The target is an IrrE N-terminal-like domain-containing protein from Candidatus Azambacteria.

Target sequence: MPREKRDRKLSSGDWLVNWFFRRCIQILRSEEWQIQMKPNLRLRHEGEQRSEVLCGMTDFGNNIIYLNPSRRKHPTSDDLAKTLVHELAHILFNSSEDDKFVSHRNIYQIEKIWDRFSENQRKALLSFIPKKYRQKK

Starting minibinder sequence: SDDKVVYKIIRKYLSEKSAKEFLKILKENGVDDKIFEKISKNKDALQWVKIFAKKLKETLKEGEEPTPEMIKQLASFVAEGLIDIVNN

In silico complex, binder last:
Amino acid sequence: MPREKRDRKLSSGDWLVNWFFRRCIQILRSEEWQIQMKPNLRLRHEGEQRSEVLCGMTDFGNNIIYLNPSRRKHPTSDDLAKTLVHELAHILFNSSEDDKFVSHRNIYQIEKIWDRFSENQRKALLSFIPKKYRQKK
Amino acid sequence: SDDKVVYKIIRKYLSEKSAKEFLKILKENGVDDKIFEKISKNKDALQWVKIFAKKLKETLKEGEEPTPEMIKQLASFVAEGLIDIVNN
């Protein structure tokens, strides 16, 4: 299917939602970033004995988006795609030279745009996750 | 007033007309004087306004103004987030 035809079907009619969706897709289609599924994605804070298990992580040093496929962290495929959007928000909003890092609180608030995506927009974002990890509801 | 702090942030990226409309929509969506006071003291709230005003500017062609509908939709979302940030 031609890319232009498929992209036109991925509209919600809400300008803000469509704008954010297109920016997310643009990042994913650029192939500048890799998605890696990482079971037991862990972050150990310096000096701590326990590590924290994360839902996702953005590695700006290597241009990798890590997603934890664990069903405990992501009971449904939509949860996993929503985490992908969260990590894409880090990329989208922290590329400006003039900005301090956007706080996690603000990234969480941006993630709420996910709730306004159409079903087709959500499916399109999920299609960037390997089929092995796309679980049915 | 404390809404001037928010206005100045928006005005860095948008025309006077668009910034006034943005601010108007914030007020219409529940950002009252009490909320503006809290915003003026909250770094996350100020950042929230800045990141969306800046991104709106970046999507516009040089000299292009956002439409009223673009401002309505963006500022409504920004208002929702501002209220959530300062009350949590």

Every structure and outcome here comes from computation, not from an experiment.

## Step 1: T59→A/M70→Q

The T59→A/M70→Q variant is predicted to bind about as well as the starting design, which remains the reference, the best design so far. Binder position 59 trades contact with target W19 for W15, and Q70 rests against W15 as the methionine did. Neither original side chain appears essential.

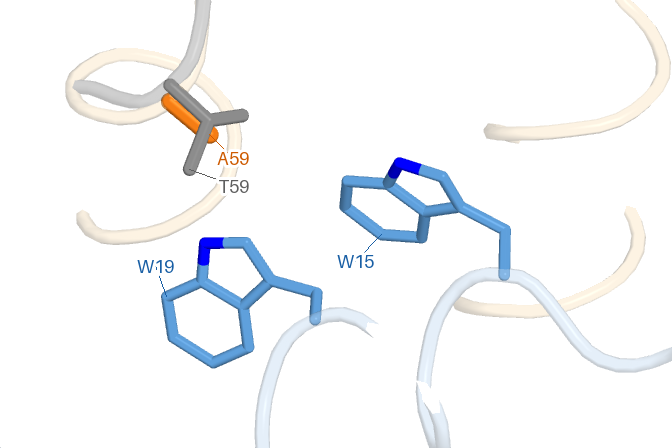
T59→A beside target W15 and W19, with the old side chain gray, the new one orange and target residues blue. Each close-up shows one of several predicted models, with close polar atoms joined by dashes; a bond that most other predictions lack is treated as absent in the text.

## Step 2: I51→Y

For I51→Y, the computed call is worse binding. Binder I51 sits against target F93 and V102. Tyrosine keeps F93 and reaches W19, D99 and F101, but leaves V102. Despite added packing elsewhere, binder D44 loses a hydrogen bond to target N106, and binder Q47 loses its bonds to the target's F101 and S103 backbone. The bulky ring probably displaces this polar network.

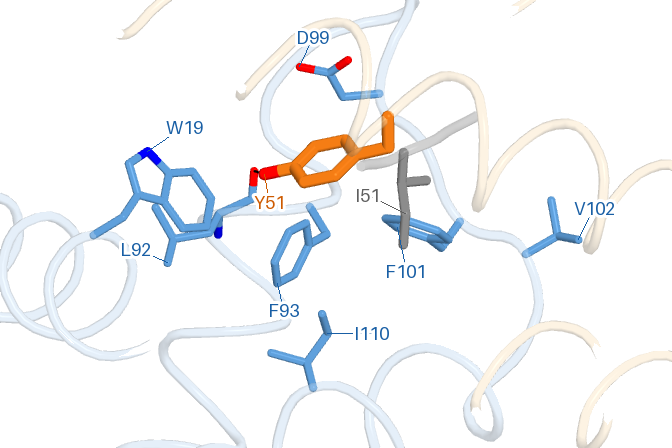
I51→Y among target W19, F93, D99, F101 and V102.

## Step 3: W48→Q/I51→L

Predicted binding under W48→Q/I51→L is improved. Binder W48 covered target N106, Q109 and I110, whereas glutamine only grazes the first two. L51 keeps target F93 and V102 and adds N106, while binder D44 and I85 gain packing against target R105 and Q109, respectively. Less bulk may let the helices settle better, though neither mutation is tested alone. Both enter the reference.

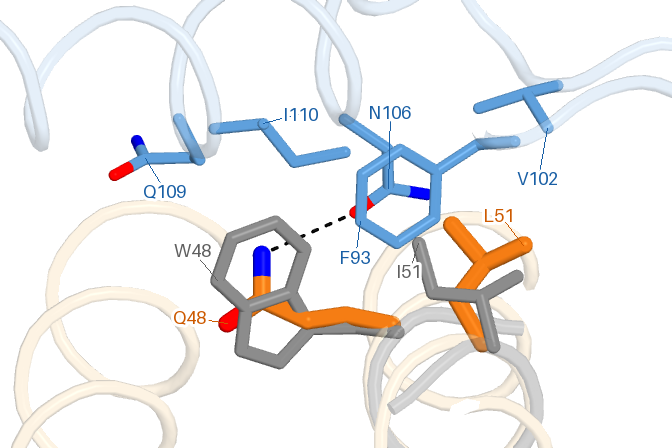
W48→Q/I51→L with target F93, V102, N106, Q109 and I110.

## Step 4: F77→T

Following F77→T, modelled binding is reduced. The binder's phenyl ring lay against target L16, I113 and R116. Threonine keeps L16 and hydrogen-bonds to R116 but no longer reaches I113, and binder E80 loses its salt bridge to R116. The new contacts apparently cannot replace a large hydrophobic side chain, so F77 stays.

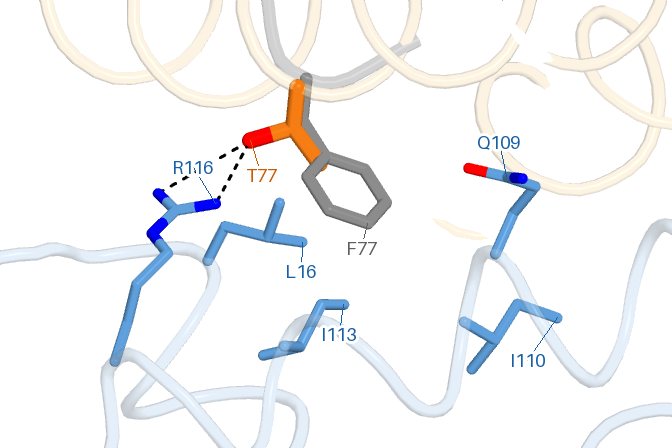
F77→T near target L16, I113 and R116.

## Step 5: F77→W/I85→K

Under F77→W/I85→K, predicted affinity goes down sharply. In the reference, binder F77 fills the patch around target L16 and I113, while I85 touches target Q109 and bonds through its backbone to R105. The variant cannot be placed reliably, so crowding by tryptophan and repulsion between lysine and target R105 are only possibilities.

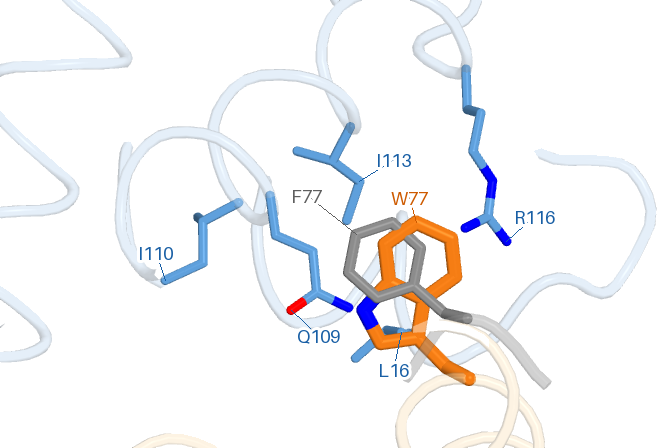
F77→W near target L16, I110, I113 and R116.

## Step 6: K55→L/D84→L

The computed verdict on K55→L/D84→L is strongly destabilizing for binding. Binder K55 lay along target W19 and F93 and hydrogen-bonded to the L92 backbone; leucine retains only W19. Binder D84 had a hydrogen bond to target Q109 and a salt bridge to K112, and leucine can form neither. Either loss could contribute.

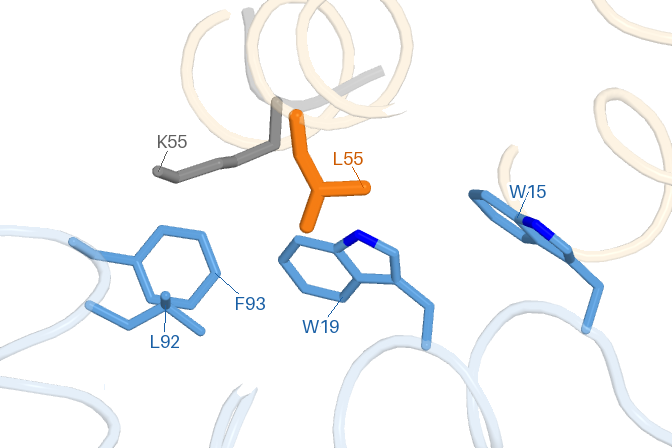
K55→L beside target W19, L92 and F93.

## Step 7: D44→L/Q73→I

The D44→L/Q73→I variant is predicted to be a far worse binder than the reference. Binder D44 hydrogen-bonded to target S103, and binder Q73 to the backbone of target W15. No dependable arrangement emerges for the variant, but both new side chains lack hydrogen-bonding groups, a plausible cost.

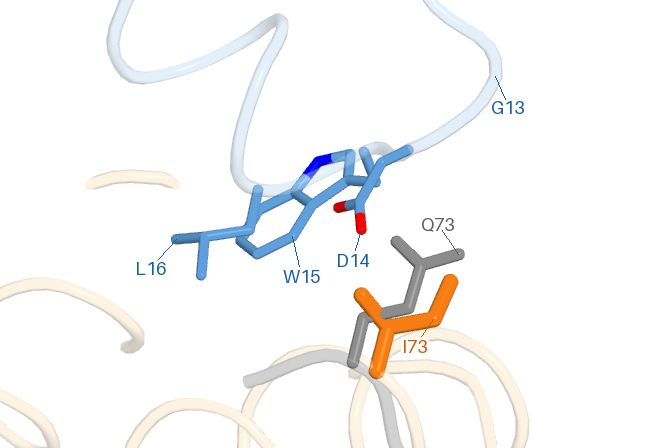
Q73→I laid onto the reference pose, near target D14, W15 and L16.

## Step 8: F52→V/L56→I

For F52→V/L56→I, the prediction is much weaker binding. Binder F52 contacted target F93 and I110, and L56 leaned on target W15. The new contacts are uncertain. Both replacements are hydrophobic, but valine has much less reach, and both branch close to the backbone, which may suit this helix poorly.

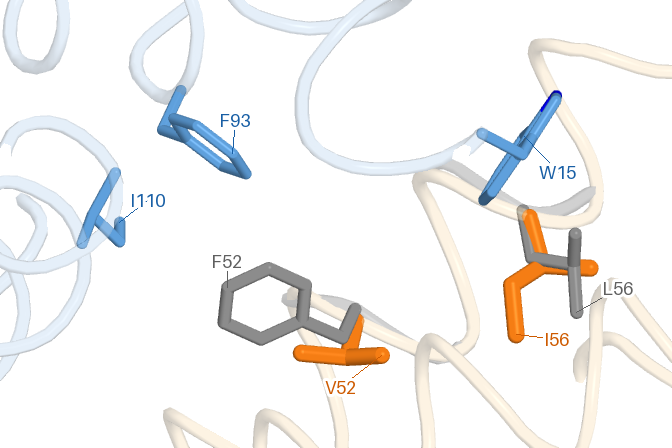
F52→V/L56→I laid onto the reference pose, with target W15, F93 and I110.

## Step 9: K50→G/G81→A

Modelled binding under K50→G/G81→A is improved. Binder K50 paired with target D99 at the start, but has no lasting contact in the reference, and neither does glycine. A81 nestles against target Q109, which G81 only brushed. Binder Q48 also closes on target N106, and F52 on target L16 and W19. Alanine may fill a small gap and steady its helix, though its effect is not isolated. Both mutations carry forward.

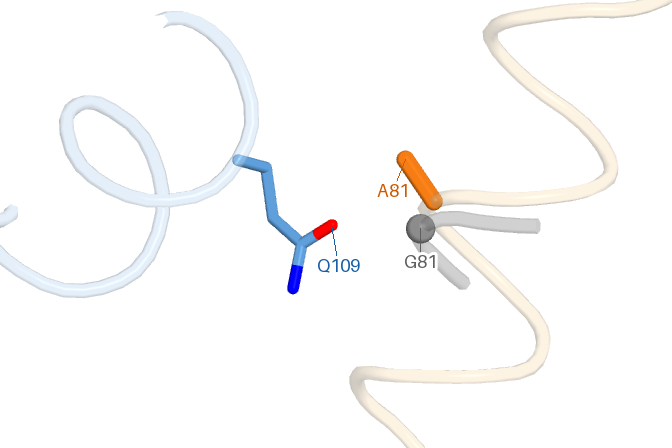
G81→A beside target Q109.

## Step 10: L56→Y/A81→K

Following L56→Y/A81→K, expected binding is greatly reduced. Binder L56 and A81 already touch target W15 and Q109, respectively, and both replacements are larger. They may not fit, but the modelled complex is too uncertain to show a cause.

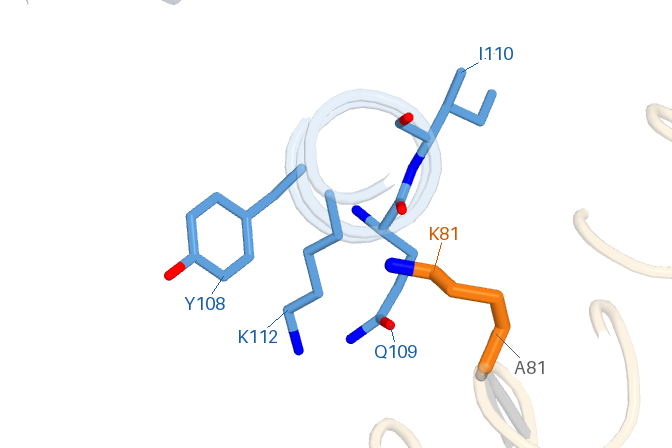
A81→K laid onto the reference pose, near target Y108, Q109, I110 and K112.

## Step 11: D84→L

Under D84→L alone, predicted affinity falls steeply. The variant has no trustworthy placement, and leucine cannot reproduce the aspartate's hydrogen bond to target Q109 or salt bridge to K112, so these links likely matter. This mutation could account for step 6, leaving the cost of K55→L unknown.

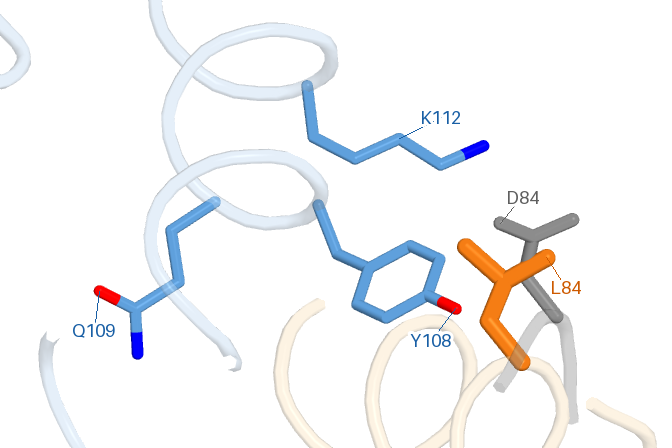
D84→L near target Y108, Q109 and K112.

## Step 12: K54→Q/M70→Y

K54→Q/M70→Y is computed to be highly destabilizing for binding. Binder K54 formed a salt bridge with target D98, and M70 touched target W15; the variant's contacts are unresolved. Since position 70 accepted glutamine in step 1, the lost charge or the tyrosine's bulk is a likelier cause than a need for methionine.

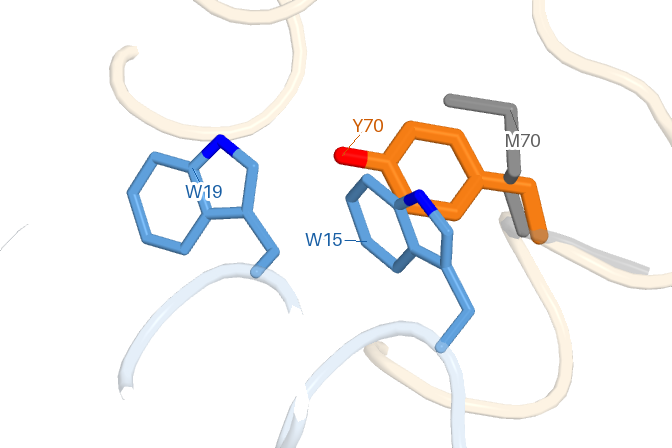
M70→Y laid onto the reference pose, beside target W15 and W19.

## Step 13: Q73→S

The Q73→S variant is a better predicted binder than the reference. Glutamine lay against target D14 and W15 and hydrogen-bonded to the W15 and L16 backbone. Serine keeps the L16 bond and adds one to D14, while binder L74 gains contact with W15. A short polar side chain seems to allow a closer fit. S73 joins the reference.

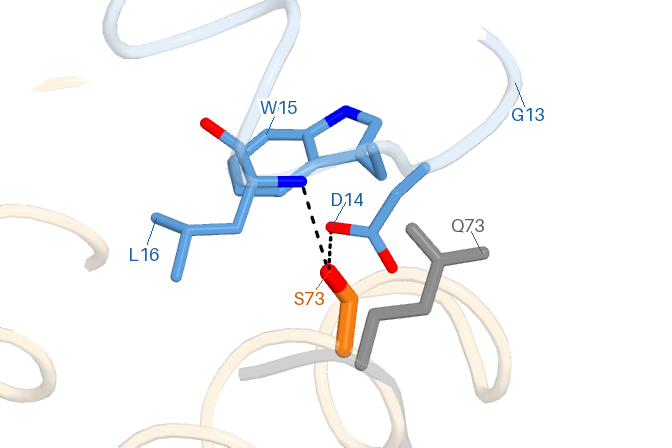
Q73→S with target D14, W15 and L16.

## Step 14: Q48→F/S73→N

For Q48→F/S73→N, the computed call is no real difference. F48 extends from target N106 to Q109 and I110. N73 touches target D14 and W15, replacing serine's hydrogen bonds with one to the W15 backbone. Binder T59 gains a bond to target W19, but D44 and L51 lose packing against target R105 and N106, respectively. Gains and losses may cancel, and the reference stands.

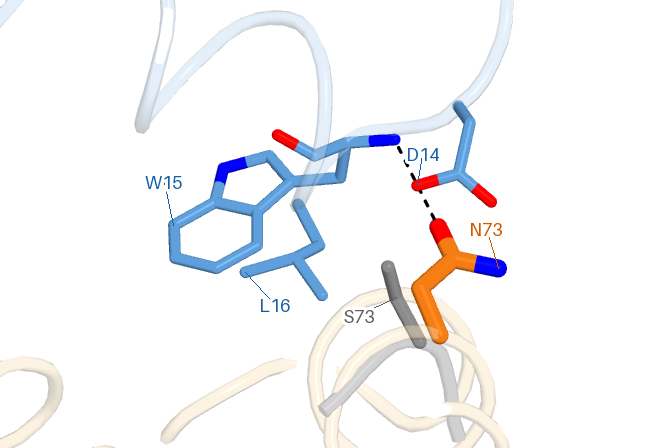
S73→N with target D14, W15 and L16.

## Step 15: M70→L/I85→H

Predicted binding under M70→L/I85→H is severely impaired. Binder M70 rested on target W15, and I85 on target R105 and Q109. Without a reliable model of the variant, contacts cannot explain the drop. Both variants that replace I85 fare badly, although each carries a second mutation.

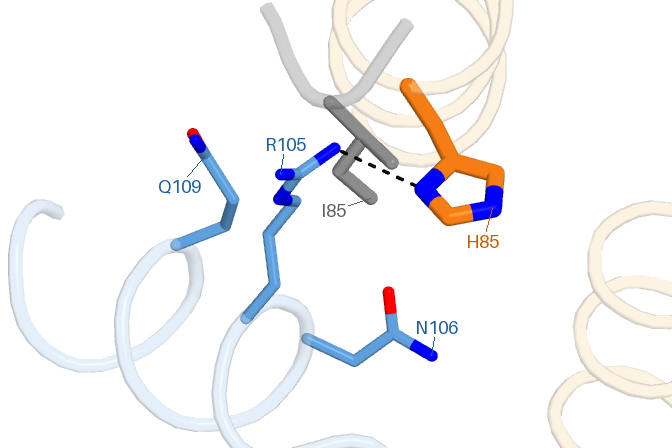
I85→H near target R105, N106 and Q109.

## Step 16: Q48→M/A81→S

The computed verdict on Q48→M/A81→S is roughly neutral for binding. M48 keeps target N106 and adds Q109, which S81 touches as alanine did. Binder T59 gains contact with target W15 and a hydrogen bond to W19, while L51 loses target N106. Position 81 appears to tolerate another small residue, but neither mutation is kept.

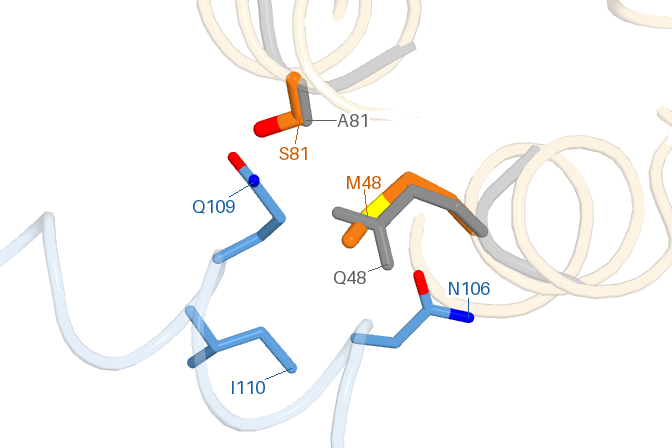
Q48→M/A81→S with target N106, Q109 and I110.

## What this target wants

The best design comes from step 13 and carries W48→Q/K50→G/I51→L/Q73→S/G81→A. It is predicted to bind far better than the start, with a confidently modelled interface.

Final sequence: SDDKVVYKIIRKYLSEKSAKEFLKILKENGVDDKIFEKISKNKDALQQVGLFAKKLKETLKEGEEPTPEMIKSLASFVAEALIDIVNN

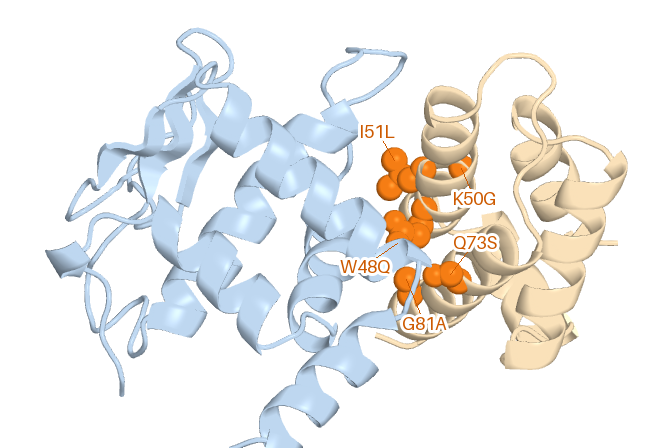
The final complex, with the target pale blue, the binder pale orange and side chains that differ from the start as orange spheres.

The predictions favor a hydrophobic center on the binder's fourth and fifth helices: L51, F52, L56, L74 and F77 against target W15, L16, W19, F93, V102, I110 and I113. Position 51 does better with an aliphatic side chain than with tyrosine, and 77 with phenylalanine than with threonine.

Around that center, they favor matched polar groups. The clearest evidence is for binder D84, facing target Q109 and K112, and a small hydrogen-bonding serine at 73, facing target D14 and L16. The best design also keeps binder D44 and Q47 bonded to target S103 and N106, K54 paired with target D98, K55 bonded to the target L92 backbone, and I85 against target R105, though none is tested alone. Alanine or serine suits binder position 81, while 48 accepts varied side chains.

The predictions argue against replacing these polar links with hydrophobic residues and, less certainly because the mutations came in pairs, against shrinking binder F52 or adding bulk at 56, 70, 77 or 81. A side chain that touches more of the target does not necessarily improve predicted binding.